The target is a GIY-YIG nuclease family protein from Eubacteriales.

Target sequence: MDKSRKKELQMEYKLRKPDMGVFAISCSGNGKHYVGYAQDLKGKMNGHYFKVSSGFHPNRRMLADWKEYGEQAFEMKVLEQLPYDEKEENKMDYTKELQELQLKWISKLEKAEEL

Starting binder: MSRIEELERALRRVLEVRRPPGLDFKKLGRAARELIRVLRKYPITEDDLKEVFDRVKEDFPELERQHPEYFEDILYVIRKIQQ

This is the structural model for those sequences.
Amino acid sequence: MDKSRKKELQMEYKLRKPDMGVFAISCSGNGKHYVGYAQDLKGKMNGHYFKVSSGFHPNRRMLADWKEYGEQAFEMKVLEQLPYDEKEENKMDYTKELQELQLKWISKLEKAEEL
Amino acid sequence: MSRIEELERALRRVLEVRRPPGLDFKKLGRAARELIRVLRKYPITEDDLKEVFDRVKEDFPELERQHPEYFEDILYVIRKIQQ
């Protein structure tokens, strides 16, 4: 990827600036929390919910819970937003910070696991 | 209503859920199940999907740029149904 294209992608992300952070898909039937992270919370949460509610989600344990307990047992919530680092210009990748935040919540919640 | 029109309507409902303030995930779930019902009701071809997506993208021009992961998740499910 040349420098011009990379700068273009960085500008598009900065202008978009979606909320980012950690979220959970929770099943009240067994008390389990499936914890994910995203640089685009709305897009990622919608995508996961679309997949599980359609019956074609790759997380087999969560899909099994969905089939057993039904949609009425499931809830999606943002657990914590991660603020953008205003001091680091051109930062586009927050994966490490989001993964650390995800692990914090998995260790904090009872019956939590990676989405 | 034709199979193409029914598919287009169902897809639009899935895509519209992304924009409304106060998104209700149950509304998204209903839209997802309706899209699945349509995809299973008719013999939908790759050309049908291309035609419908091309039409729908005209009303959602930045979907792939703004929410590429959601777009890919929709395609993931469609491909799974067609296997």

All structures and binding outcomes described here are computed predictions, not measurements.

Problem: With the starting binder as the reference, what does the change I74L do?

Solution: Predicted affinity falls sharply. Leucine touches the target's Phe50 just as isoleucine does, while binder Val77 loses target Ser54 and binder His67 adds contact with target Asp40. These small differences hardly explain the drop, though the side chain's branching may matter.

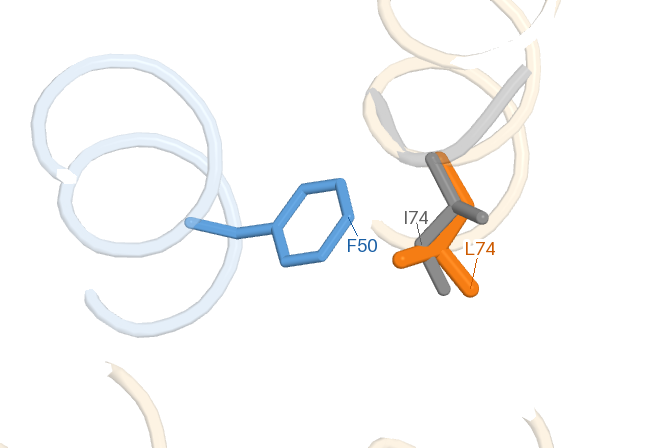
I74L beside target Phe50, with the old side chain in gray, the new one in orange and the target in blue. Here and below, any dashes link polar atoms that lie close in one sampled model; the discussion ignores those that don't recur across predictions.

Problem: How does L28R, a positive charge in the binder's second helix, fare?

Solution: It scores far below the reference. Leu28 lies against the target's Asn46, Tyr49 and Phe50, whereas arginine makes only a hydrogen bond to Asn46, and the binder moves. One polar bond is probably a poor trade for nonpolar contact with two aromatic rings.

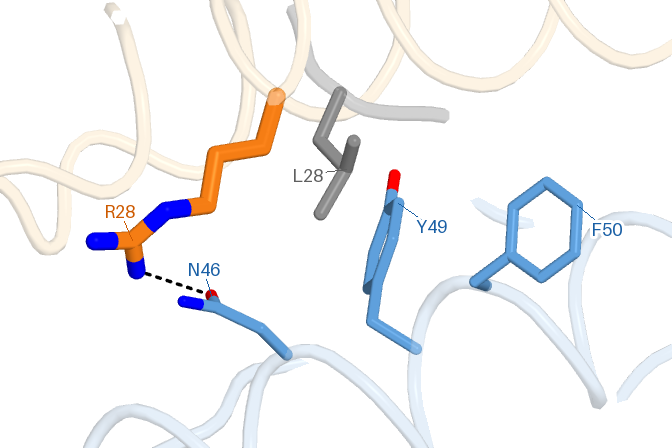
L28R with target Asn46, Tyr49 and Phe50.

Problem: What if the same position becomes aromatic, with L28F?

Solution: Computed binding goes down steeply. Phenylalanine meets the same target residues as leucine, Asn46, Tyr49 and Phe50, so the contacts give no explanation. The site may be sensitive to size and shape as well as polarity.

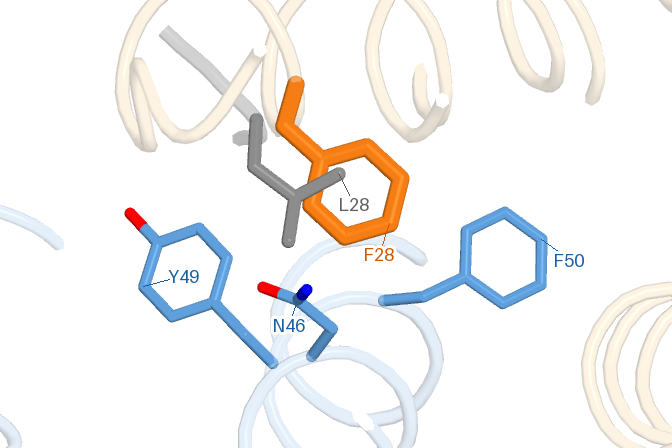
L28F next to target Asn46, Tyr49 and Phe50.

Problem: What follows from V77E, in the binder's fifth helix?

Solution: The predicted effect is strongly negative. Val77 nestles among the target's Phe50, Lys51, Ser54 and Phe56, and with glutamate there the binder cannot be placed reliably. Burying a charge between two phenylalanines likely costs more than the nearby lysine could repay.

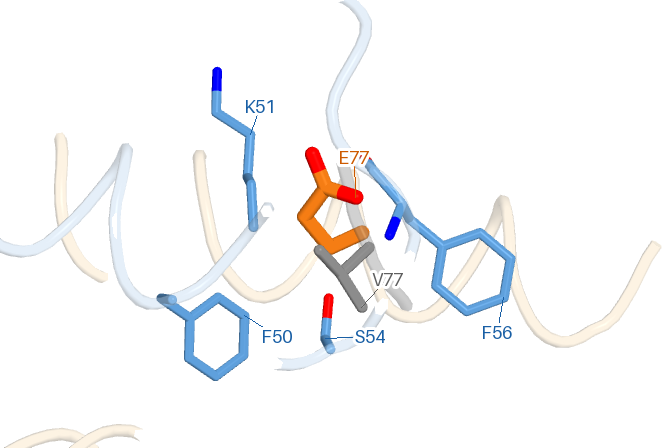
V77E laid onto the earlier design's pose, with target Phe50, Lys51, Ser54 and Phe56.

Problem: How does V14Q, in the binder's first helix, compare?

Solution: It scores about level with the reference and is not kept. Glutamine preserves valine's contact with target Phe50. Binder Arg18 gains target Asn46, while contacts with target Met45 and Gly47 drop away. Position 14 seems able to hold a polar side chain.

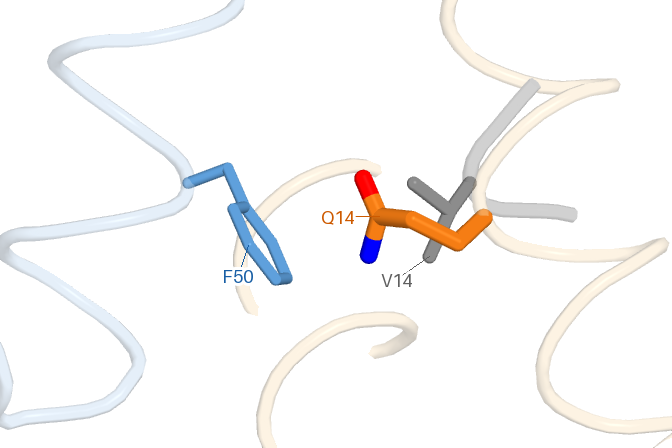
V14Q beside target Phe50.

Problem: What happens when D73W puts a large ring in the fifth helix?

Solution: The variant underperforms in silico. Asp73 touches target Gly47 and forms a salt bridge with target Lys51. Tryptophan reaches the target's Phe50, Lys51 and Phe56 but cannot pair charges, and the repositioned binder loses the hydrogen bond from its His67 to target Asp40. The added aromatic contact apparently does not cover these losses.

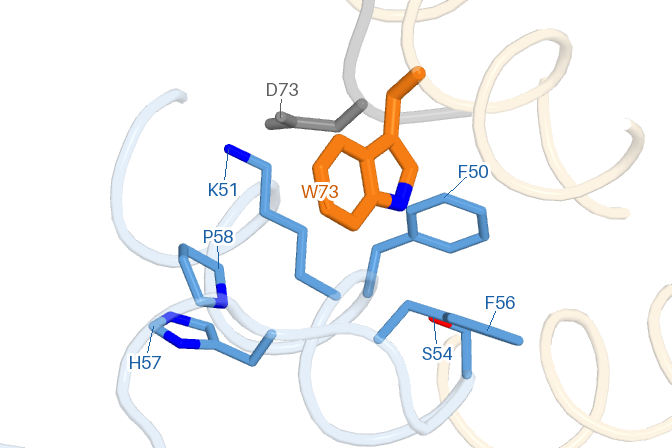
D73W, with the old binder laid onto the new pose, near target Phe50, Lys51 and Phe56.

Problem: What is the effect of A32L+R33K, at neighboring sites in the second helix?

Solution: Predicted affinity falls a long way. Ala32 touches only target Phe50, while leucine also reaches target Ser53 and Ser54. Lysine does not keep Arg33's salt bridge to target Glu71, and as the binder resettles, its Phe25 leaves target Met45 and Met76. Added bulk, the missing salt bridge or both could be responsible.

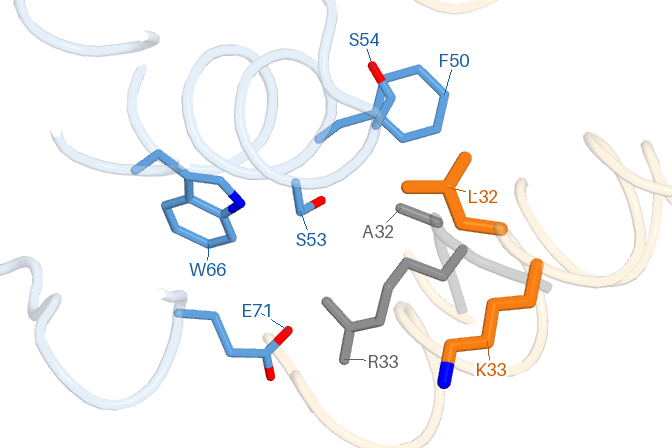
A32L+R33K with target Phe50, Ser53, Ser54, Trp66 and Glu71.

Problem: How does the design respond to V77Y?

Solution: Computed binding goes down. Tyrosine retains the target's Lys51 and Phe56 but gives up valine's contacts with Phe50 and Ser54. The binder sits differently, with its Arg18 gaining target Asn46 and Phe50 and its Leu35 losing Phe50. Together with V77E, this suggests a site suited to a compact, nonpolar side chain.

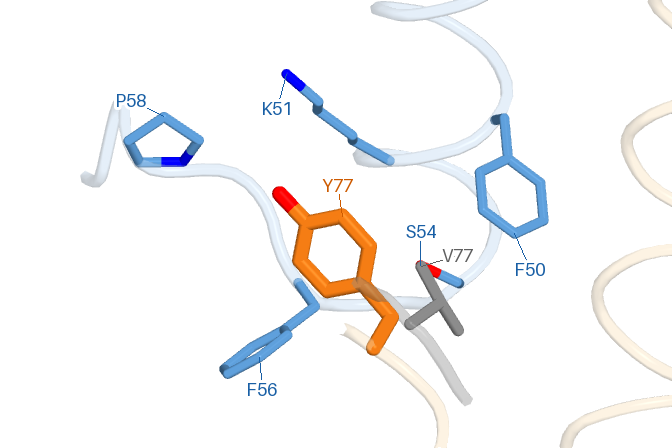
V77Y among target Phe50, Lys51, Ser54, Phe56 and Pro58.

Problem: Where does A32P stand against the reference?

Solution: It scores far below. Proline keeps alanine's contact with target Phe50, but binder Leu28 loses target Asn46, even as binder His67 and Tyr76 add contacts. Proline lacks the backbone hydrogen that helical bonding uses, so it plausibly distorts the second helix.

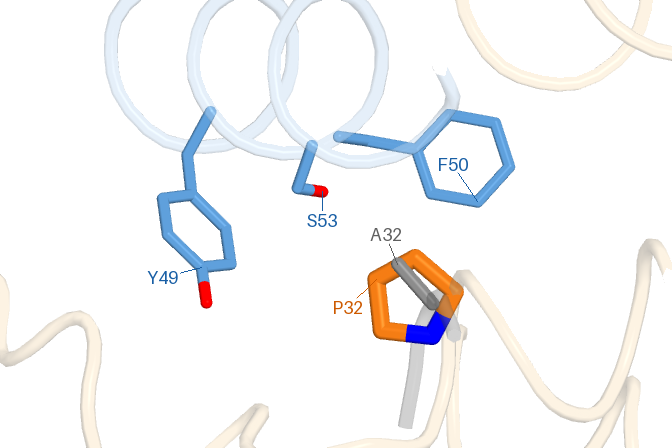
A32P near target Tyr49, Phe50 and Ser53.

Problem: What comes of Q66M, in the binder's fourth helix?

Solution: The predicted effect is roughly neutral, and the reference stays. Gln66's backbone hydrogen bond to target Arg16 gives way to a glancing contact between methionine and target Asp40. In a new orientation, binder Arg18 and Pro20 bond through their backbones to target Lys42, while binder Val14 and Ala32 leave target Phe50. The gains and losses may cancel.

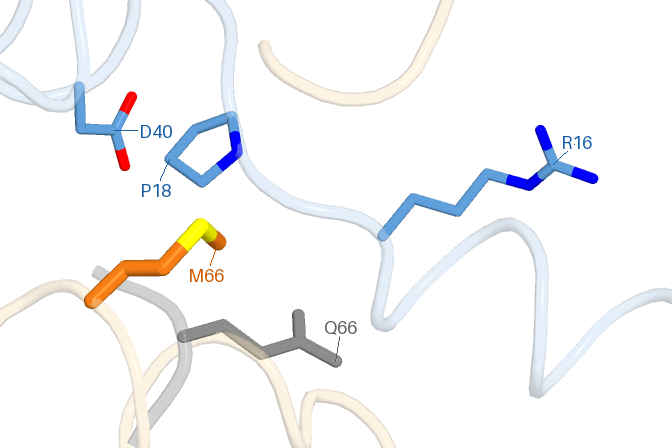
Q66M with target Arg16, Pro18 and Asp40.

Problem: What does R18Y+E69M, replacing charges in the first and fifth helices, do?

Solution: Predicted affinity rises, and this variant becomes the reference. Arg18 only grazes the target's Lys42 and Asn46, whereas tyrosine rests against Asn46. Glu69 brushes target Lys44, and methionine finds no lasting partner. In the binder's loop, Pro21 and Leu23 gain backbone hydrogen bonds to target Lys42 and Asn46, respectively. A better seated loop may be the reason, though neither change can be credited alone.

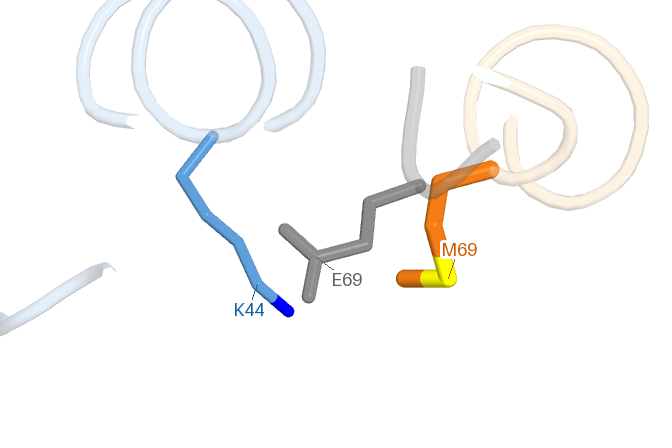
E69M beside target Lys44.

Problem: On this new reference, how does V14I+I36W perform?

Solution: It underperforms by a wide margin in silico. Isoleucine at 14 keeps valine's contact with target Phe50. Ile36, in the second helix, lies against target Ser54 and Phe56, which tryptophan merely skims, and binder Val77 also loses Phe56. The contacts point toward an ill-fitting tryptophan, but the two changes are not tested separately.

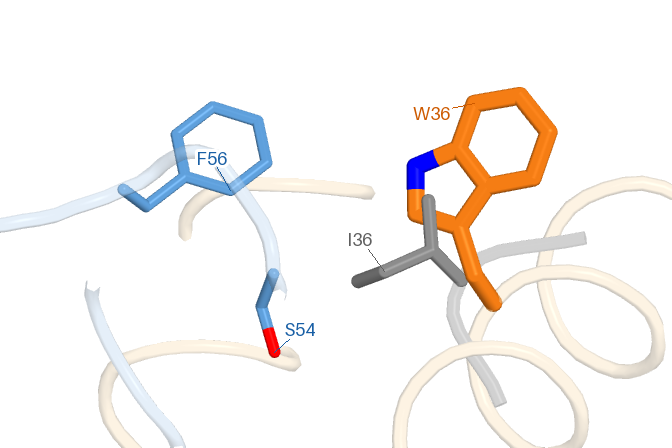
I36W with target Ser54 and Phe56.

Problem: What about A32L+I36K, one turn apart on the second helix?

Solution: Computed binding goes down markedly. Leucine adds target Ser54 to alanine's contact with target Phe50. Lysine trades Ile36's fit against target Ser54 and Phe56 for a hydrogen bond to the Ser54 backbone. The binder is displaced, and its loop loses the bonds to target Lys42 and Asn46. Both variants containing A32L move the binder, which suggests crowding without isolating the cause.

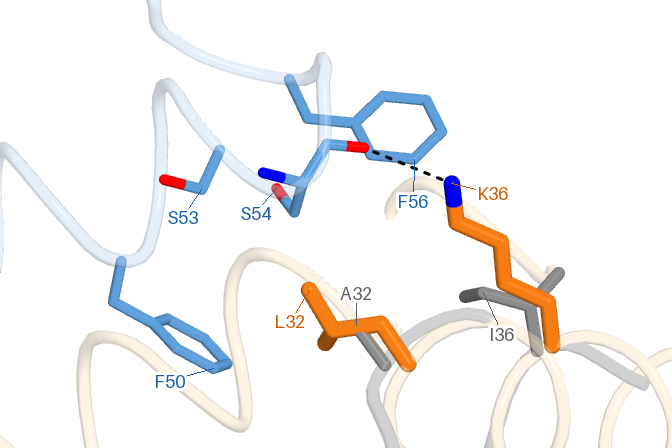
A32L+I36K, with the old binder laid onto the new pose, beside target Phe50, Ser53, Ser54 and Phe56.

Problem: What results from L35G, also in the second helix?

Solution: The predicted effect is large and negative. Leu35 leans on target Phe50, and glycine has no side chain to take its place. Binder Leu28 also loses target Tyr49, and binder Leu23 its bond to target Asn46. Glycine probably leaves a gap and loosens the helix.

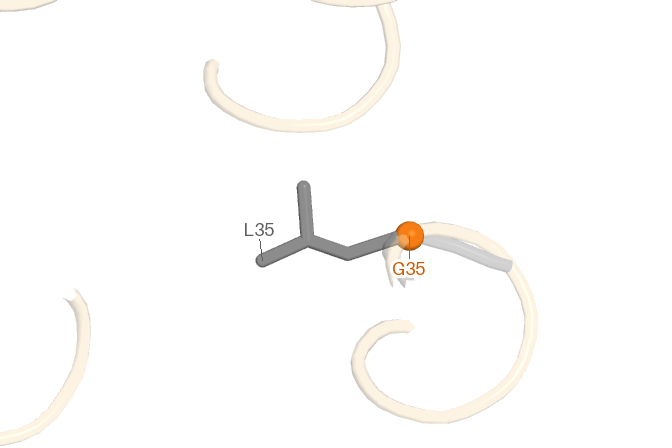
L35G, with the old binder laid onto the new pose and no target residue close enough to draw.

Problem: How does P20A, in the loop after the first helix, turn out?

Solution: It outperforms the reference in silico and replaces it, carrying R18Y+E69M along. Pro20 has no consistent target partner, but Ala20 makes a backbone hydrogen bond to target Lys42, as binder Tyr18 and Gly22 now do too. Binder Leu23 gains target Met45, although the earlier backbone bonds from Pro21 and Leu23 disappear. Removing proline's ring may free the loop to settle around the lysine.

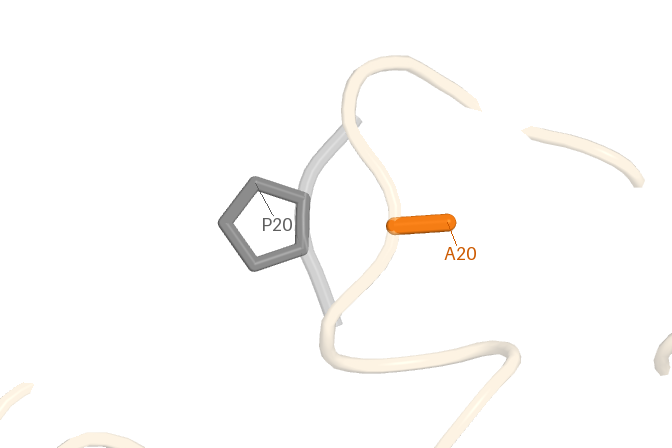
P20A, with no target residue near enough to be shown.

Problem: With that loop in place, what does L28Y do?

Solution: The variant scores far below the reference. Tyrosine keeps the target's Asn46 and Tyr49 but loses leucine's contact with Phe50, and binder His67 no longer bonds to target Asp40. Arginine, phenylalanine and tyrosine are all larger than leucine, so limited room could account for all three results.

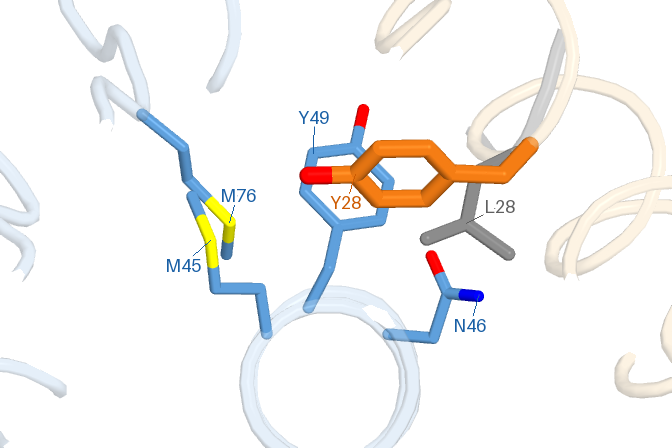
L28Y, with the old binder laid onto the new pose, near target Met45, Asn46, Tyr49 and Met76.

Problem: What happens when F25I+Y70T exchanges rings in the second and fifth helices for smaller side chains?

Solution: Predicted affinity falls. Phe25 spans the target's Met45, Tyr49 and Met76, while isoleucine reaches only Tyr49. Tyr70 lies over target Gly43 and hydrogen-bonds to target Asn46, and threonine holds neither. Binder Met69 also loses the contacts with target Asp40 and Gly43 that it has in this reference. Shorter reach is a likely cause, though each change's share is unknown.

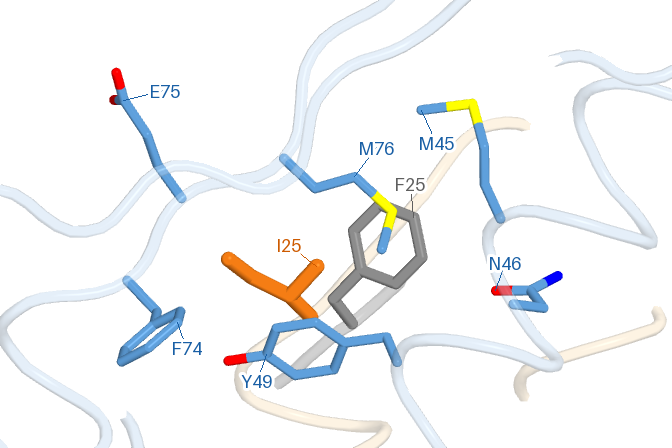
F25I near target Met45, Asn46, Tyr49 and Met76.

The best design overall is R18Y+P20A+E69M, which scores far above the starting binder in predicted binding.

Final sequence: MSRIEELERALRRVLEVYRAPGLDFKKLGRAARELIRVLRKYPITEDDLKEVFDRVKEDFPELERQHPMYFEDILYVIRKIQQ

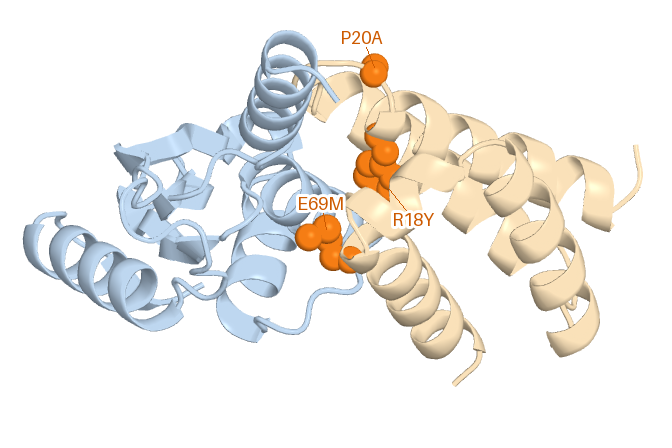
The final complex, with the target in pale blue, the binder in pale orange and side chains that differ from the start as orange spheres.

The predictions favor a close nonpolar fit around the target's Phe50, supplied by binder Val14, Leu28, Ala32, Leu35, Ile74 and Val77. Shape appears to matter: single changes support leucine at 28 and 35, isoleucine at 74, valine at 77 and alanine over proline at 32, while position 14 accepts glutamine. Next to this cluster, binder Ile36 meets target Ser54, and binder Tyr76, Lys80 and Ile81 cover target Phe56.

Around that core, the favored design keeps salt bridges from binder Asp73 to target Lys51 and from binder Arg33 to target Glu71. It has aromatic rings at binder positions 18, 25 and 70 and methionine at 69, though the evidence for these, as for Arg33 and Ile36, comes only from paired changes. Its predicted gains accompany a loop that offers backbone hydrogen bonds to target Lys42, with alanine preferred to proline at 20. The predictions argue against new charges or extra bulk at 28 and 77, proline or glycine on the second helix's contact face, and giving up a salt bridge for a larger side chain.